The target is the RNA polymerase sigma factor 70 region 4 type 2 domain-containing protein from Clostridia.

Target sequence, possibly a single domain: MKSGLNIDNEIIFFAYKFAYRLCGNRKAAEKLVEFSIEGHYKHCQDNSLLLLKGIWQEFVKYYGFIEFQEGAEVQKILLSLPVQLRCGVILKDIFKYDYEQIAQVLSITPQEVQKIVAQGRRRVVASRKMLTEETIKG

Starting minibinder: MTKEKKKKIVGIFIRIIRIFIRVISKFDDLEEAKKVIKNLIKNFQPHFKGIDYDELIKEVEKAKNFKELKEVLKKLKKLIKKEL

Predicted starting complex, target first:
């Protein structure tokens, strides 16, 4: 699967995009990646998902209570989700990780990931339906 | 491929450089930091062809402290901005 921590620059690239999808704010995303690199870079050996896990953990700790409301319409729909549902949908539907990988990032079981993703998807669909109805009315 | 997609990729790489400028001095070991920065620079090659990467890598290898490493990163950032 992997041979040790070589900061794979593809994973750092995706780590920034992941952090941005969580926050919708470029400055906050940069800080999340910075903190995760600082916390995991020296000790990451064989699991590139540790960087994403670190980003998620720092996000919950420092930004989980902050209401971000910027970005394009897809980003605004993501920001309307509770943070755990948001993270699950981002990792599953935008970044195409499987349930086992997402479980490692979130520190929960794959079965719980399935529930989180299903709930998140339902809310995304509902949010899109409301936007469509408003466009027709306006 | 498209102009808009290339601009987004350039923006992401610029932000990654800024992240490393801020964290590089928190490494324990200057030589470890050099290895990380050299790997970072090499990942730019498929995306930005007009940059003299051999020169940048030599500058990283000659750096005597973290401040000099930061200057190489700032130089890379300026070179990438010219691709916009």
């Amino acid at each position: 699967m992997k041979s040790g921590l070589n900061i794979d620059n593809e994973i750092i690239f995706f780590a920034y995009k992941f952090a941005y999808r969580l926050c919708g704010n470029r400055k906050a995303a940069e800080k999340l990646v910075e903190f995760s690199i600082e916390g995991h870079y020296k000790h990451c050996q064989d699991n590139s998902l540790l960087l994403l896990k670190g980003i998620w953990q720092e996000f919950v700790k420092y930004y989980g209570f902050i209401e971000f409301q910027e970005g394009a319409e897809v980003q605004k729909i993501l920001l309307s989700l509770p943070v755990q549902l948001r993270c699950g949908v981002i990792l599953k539907d935008i970044f195409k990780y499987d349930y086992e990988q997402i479980a490692q990032v979130l520190s929960i079981t794959p079965q719980e990931v399935q529930k989180i993703v299903a709930q998140g998807r339902r809310r995304v669909v509902a949010s899109r339906k409301m936007l469509t109805e408003e466009t027709i009315k306006g | 491929m498209t102009k808009e997609k290339k601009k987004k990729i350039v923006g992401i790489f610029i932000r990654i450089i800024r992240i490393f400028i801020r964290v590089i001095s928190k490494f324990d070991d200057l030589e470890e930091a050099k290895k990380v920065i050299k790997n970072l620079i090499k990942n730019f090659q498929p995306h930005f062809k007009g940059i003299d990467y051999d020169e940048l890598i030599k500058e990283v290898e000659k750096a005597k402290n973290f401040k000099e490493l930061k200057e190489v990163l700032k130089k890379l950032k300026k070179l990438i901005k010219k691709e916009l």

All structures here are computed, and the effect of each substitution is inferred from a prediction rather than measured.

The first variant is K8->E + F27->Y, in the binder's first helix and the loop after it. The starting design has no reliable pose, so the old residues have no assignable contacts. The pair is predicted to be neutral, and the binding mode remains unresolved.

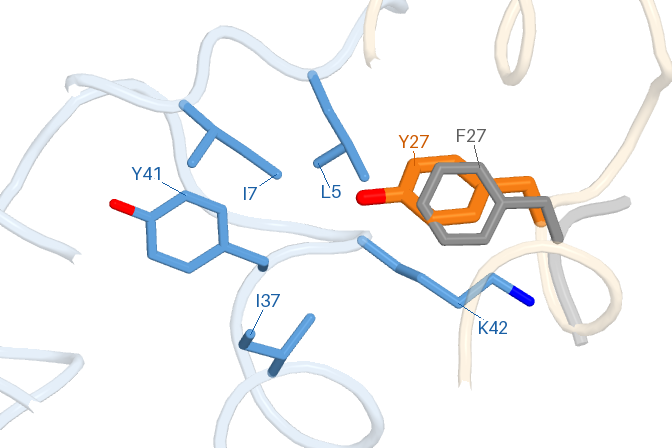
F27->Y is shown with target L5, I7 and Y41, with the old side chain gray, the new one orange and target residues blue. Dashes in these pictures mark polar contacts in a single prediction; the discussion ignores those that don't recur across predictions.

R15->T + R18->F + I19->L alters the first helix of the same starting design. It ranks worse. Two positive charges are gone, but without a trustworthy pose no contact explains the decline.

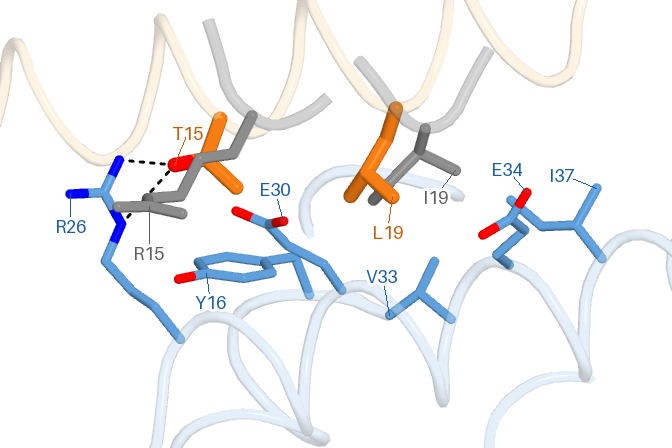
R15->T and I19->L appear with target Y16, R26, E30 and V33.

R18->Q + E32->V + V36->E removes a charge from the first helix and moves one along the second. This variant scores below the start, and its placement is just as uncertain.

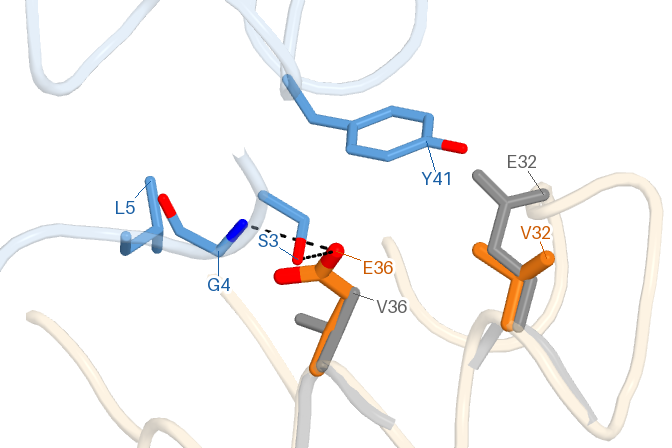
V36->E and E32->V are drawn with target S3, G4, L5 and Y41, the old binder overlaid on the new pose.

I12->D + R15->H + F20->L changes first-helix residues that have no known partners. The ranking hardly moves, so the start is retained. A pose does emerge, however: D12 lies against target F13, L20 meets target I12, and H15 rests on target Y16, R26 and E30, hydrogen bonding to Y16 and E30.

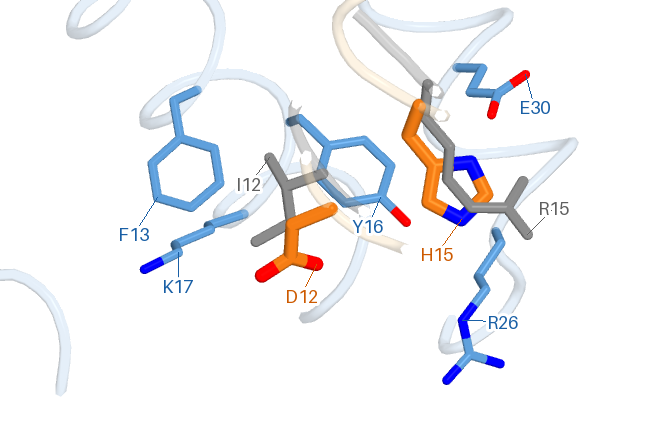
R15->H and I12->D are shown with target F13, Y16, K17, R26 and E30.

K26->H + F27->I modifies the end of the starting design's first helix and the adjoining loop. It comes out behind in the prediction, with no dependable pose to suggest why.

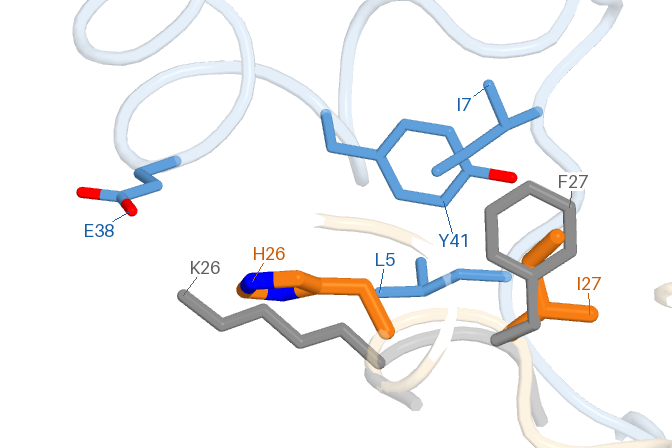
K26->H and F27->I appear with target L5, I7, E38 and Y41, the old binder overlaid on the new pose.

K8->E + F13->Y again changes the first helix of the unplaced starting design. The pair is predicted to be beneficial and becomes the best design so far. Binder Y13 packs against target F13, while E8 has no consistent partner. Since K8->E also appeared in a neutral variant, the tyrosine is the likelier contributor, though it is not tested alone.

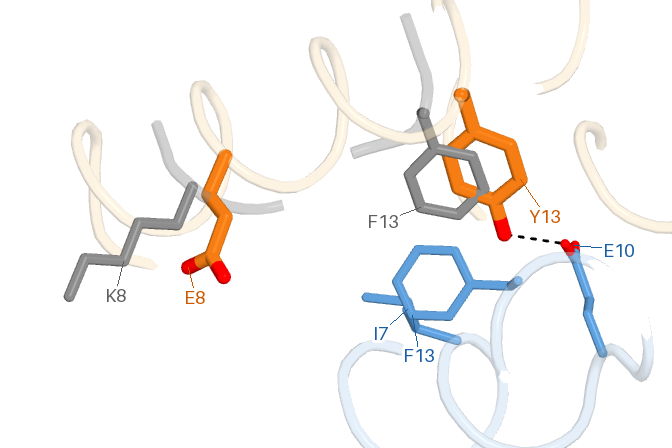
F13->Y and K8->E are drawn with target I7, E10 and F13.

On that background comes I12->D + R15->H. Binder I12 touches target F13 and Y16. Binder R15 lies along target Y16, R26 and E30, forming a salt bridge with E30 but bringing its charge close to that of R26. Predicted affinity rises, and both substitutions are kept. In a shifted pose, D12 forms salt bridges with target K17 and R26, H15 hydrogen bonds to E30, and binder R18 reaches E30 too. This basic patch plausibly prefers an acid and a mostly neutral histidine to a hydrocarbon and a competing positive charge. The same pair was neutral earlier, with F20->L and on a different background, so context matters.

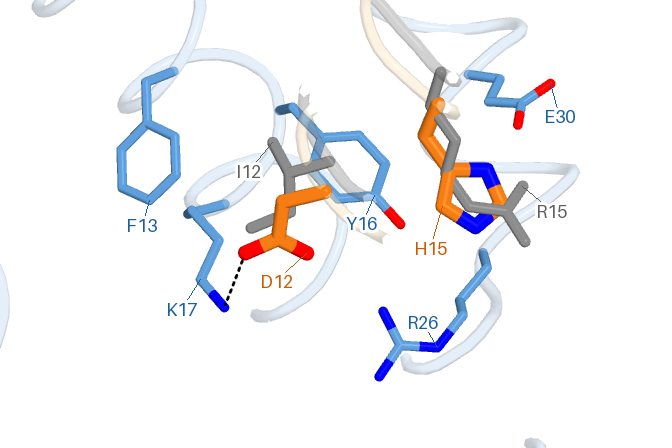
R15->H and I12->D sit beside target F13, Y16, K17, R26 and E30.

Next is I16->V + K26->G + F27->Y. Binder I16 touches target I12 and F13, K26 pairs with target E38, and loop residue F27 rests on target I37 and Y41. The variant scores above the best design so far and replaces it. The pose moves again, and V16 adds target Y16 to its neighbours. G26 makes a backbone hydrogen bond with target L5, while Y27 packs on L5 and N6 and hydrogen bonds to the backbone of I7. Binder I19 and F20 also gain packing. Engaging the target's N-terminal loop may explain the gain, but the substitutions cannot be separated.

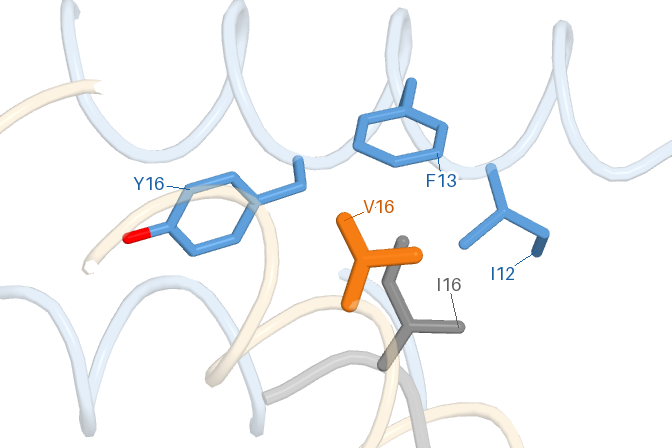
I16->V is shown with target I12, F13 and Y16.

D28->K + N43->S replaces a binder loop residue that hydrogen bonds to the backbone of target G4 and a second-helix residue that hydrogen bonds to target N9. It ranks better and is carried forward. K28 only grazes target G4 and L5, S43 only grazes N9 and F13, and V16 loses target I12. These thinner contacts do not explain the improvement.

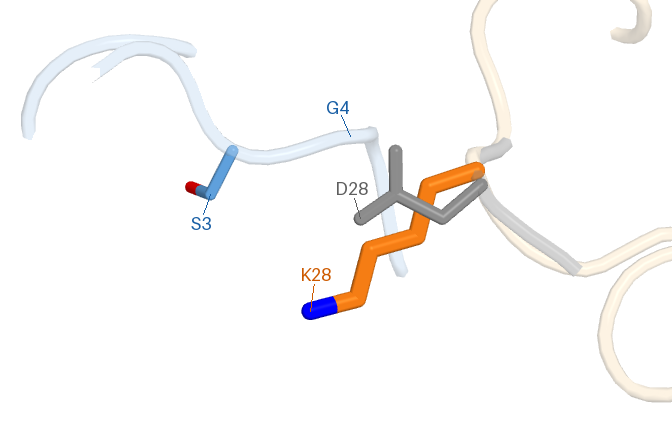
D28->K appears with target S3 and G4.

E8->P + V16->L + F20->E acts along the first helix. Here E8 forms a salt bridge with target R21, V16 packs on target F13 and Y16, and F20 covers target N9 and I12. Predicted affinity falls sharply, and no reliable pose survives. Any of the changes could be responsible: proline disrupts helices, leucine may crowd a snug site, and glutamate puts charge against a hydrophobic side chain.

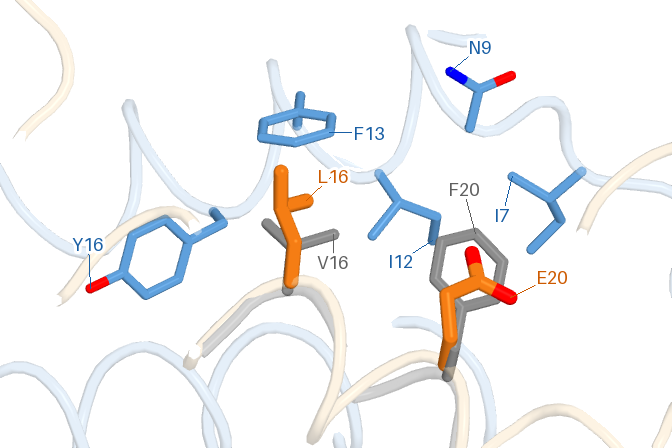
V16->L and F20->E are drawn with target N9, I12, F13 and Y16, the variant overlaid on the earlier design's pose.

In D12->E + R18->M, the outgoing aspartate touches target Y16 and pairs with K17 and R26, while the arginine pairs with target E30. The combination is predicted to be deleterious. E12 keeps the salt bridge to K17 but not to R26, and M18 touches E30 without complementing its charge. The lost ion pairs are the likely cost, suggesting that even an acid's length matters.

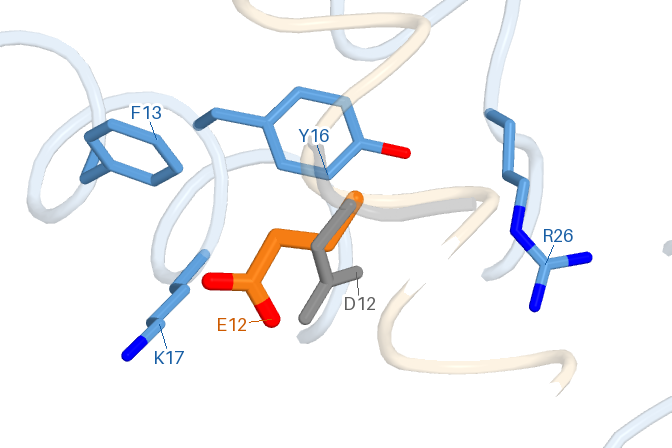
D12->E is shown with target F13, Y16, K17 and R26.

D12->Y + F20->L + G26->K replaces that same aspartate, the phenylalanine on target N9 and I12, and the glycine bonded to the backbone of target L5. It scores below the best design so far. Y12 packs on target F13, Y16 and K17 but forms no salt bridges, and binder E8 loses target R21. L20 retains only I12, while K26 keeps the backbone bond and reaches target E38. The added packing apparently fails to offset the missing charge pairs.

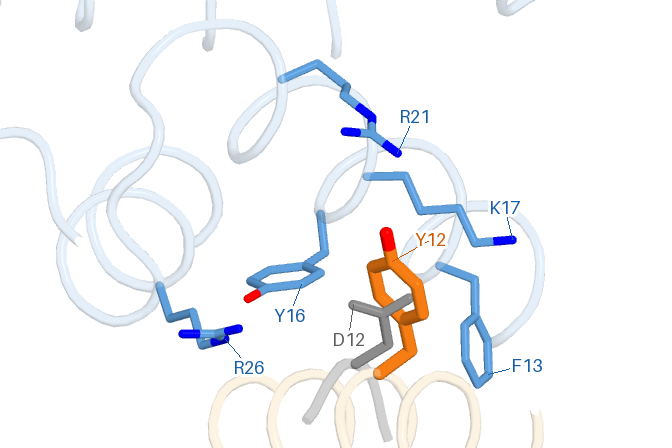
D12->Y appears with target F13, Y16, K17, R21 and R26.

V16->M + N39->T changes the valine against target F13 and Y16 and a second-helix residue that merely brushes target N9. This variant comes out far behind in the prediction. M16 contacts N9 and F13 but leaves Y16, and binder L40 loses target F13. T39 remains marginal, so suspicion falls on the methionine. Together with the leucine variant, this hints that position 16 suits a compact side chain.

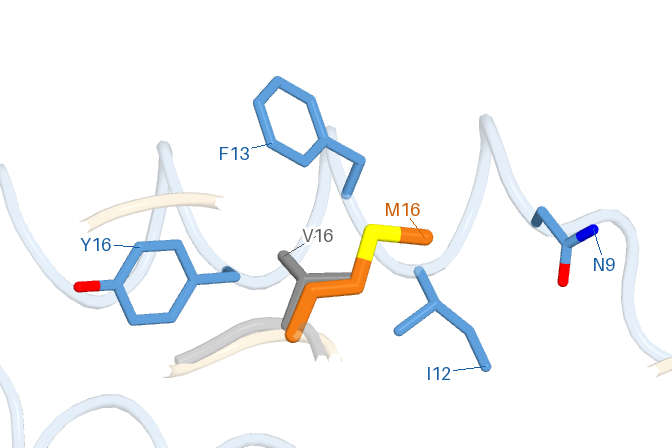
V16->M is drawn with target N9, I12, F13 and Y16.

I9->L + E32->S + E55->K makes a change in each of the binder's first three helices. I9 and E55 have no stable target contacts, and E32 only skims target N6. The variant ranks better and becomes the best design so far. The new residues are equally peripheral, although binder D12 gains target F13, V36 gains target D8 and L40 loses F13. Any benefit is probably indirect.

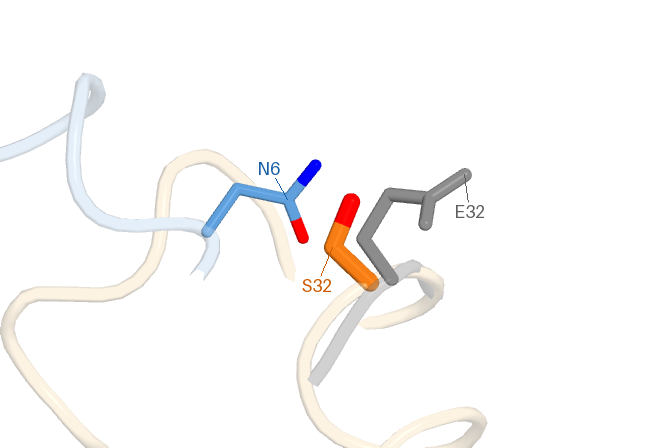
E32->S is shown with target N6.

Y13->F + Y27->K removes the tyrosine on target F13 and the tyrosine that packs on target L5, N6 and I7 and bonds to the I7 backbone. The pair is predicted to be strongly deleterious. Binder F13 still meets target F13, but in the shifted pose K27 leaves the target loop and scarcely reaches Y41. Binder F20 loses target N9, and K28 loses G4. Losing the loop anchor seems the main cause, though the hydroxyl at position 13 may matter too.

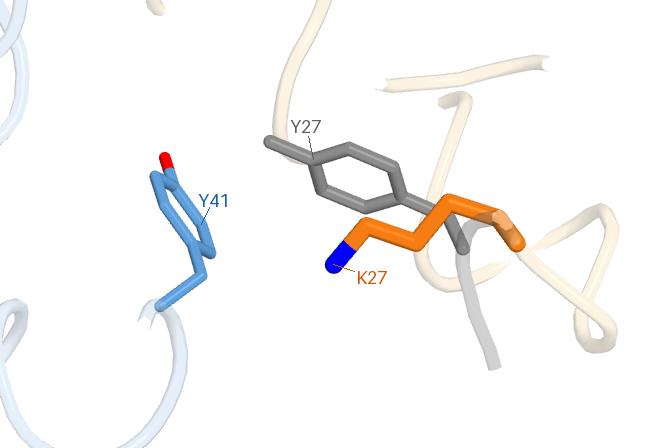
Y27->K appears with target Y41, the old binder overlaid on the new pose.

H15->W + S32->Y enlarges the histidine that fits among target Y16, R26 and E30, bonding to E30, and the serine at the edge of target N6. It ranks far worse, and the pose becomes unreliable. Tryptophan may be too bulky for that polar site, but the tyrosine could also interfere.

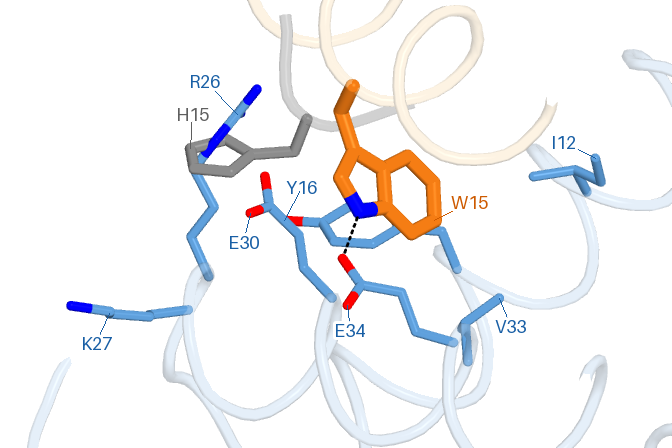
H15->W is drawn with target Y16, R26, E30 and V33.

The best design overall is the one produced by I9->L + E32->S + E55->K. It also carries K8->E, I12->D, F13->Y, R15->H, I16->V, K26->G, F27->Y, D28->K and N43->S. It ranks far above the start, with a confidently predicted interface.

Final sequence: MTKEKKKELVGDYIHVIRIFIRVISGYKDLESAKKVIKNLIKSFQPHFKGIDYDKLIKEVEKAKNFKELKEVLKKLKKLIKKEL

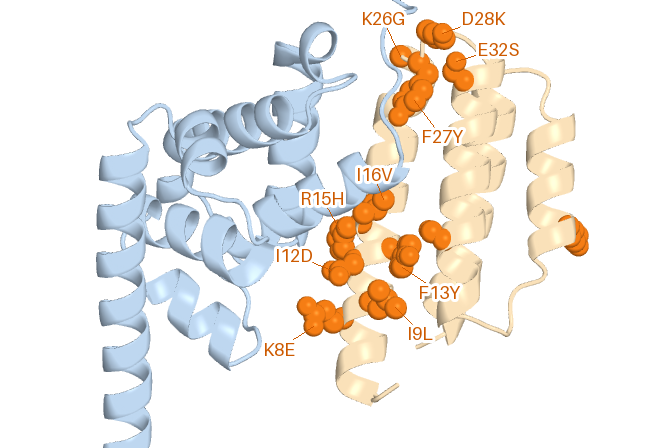
The whole final complex shows the target in pale blue and the binder in pale orange, with side chains that differ from the start as orange spheres.

Against this target, the predictions favor a binder helix with matched charges around a hydrophobic centre. Binder E8 and D12 answer the target's basic K17, R21 and R26, while R18 and R22 pair with its acidic E30 and E34, although R22 also lies near target K31. Between them, position 15 suits a modest hydrogen-bonding ring such as histidine. Binder Y13, a compact V16, I19 and an aromatic F20 cover target N9, I12, F13, Y16 and V33. Binder Y27 and the K28 backbone hold the target's N-terminal loop, with V36 and L40 adding packing at target D8 and N9.

The predictions argue against lengthening or neutralising D12, removing the charge at 18, enlarging positions 15 or 16, putting proline at 8 or an acid at 20, and replacing Y27 with lysine. Each of these was tested alongside other substitutions, so the individual preferences remain inferences.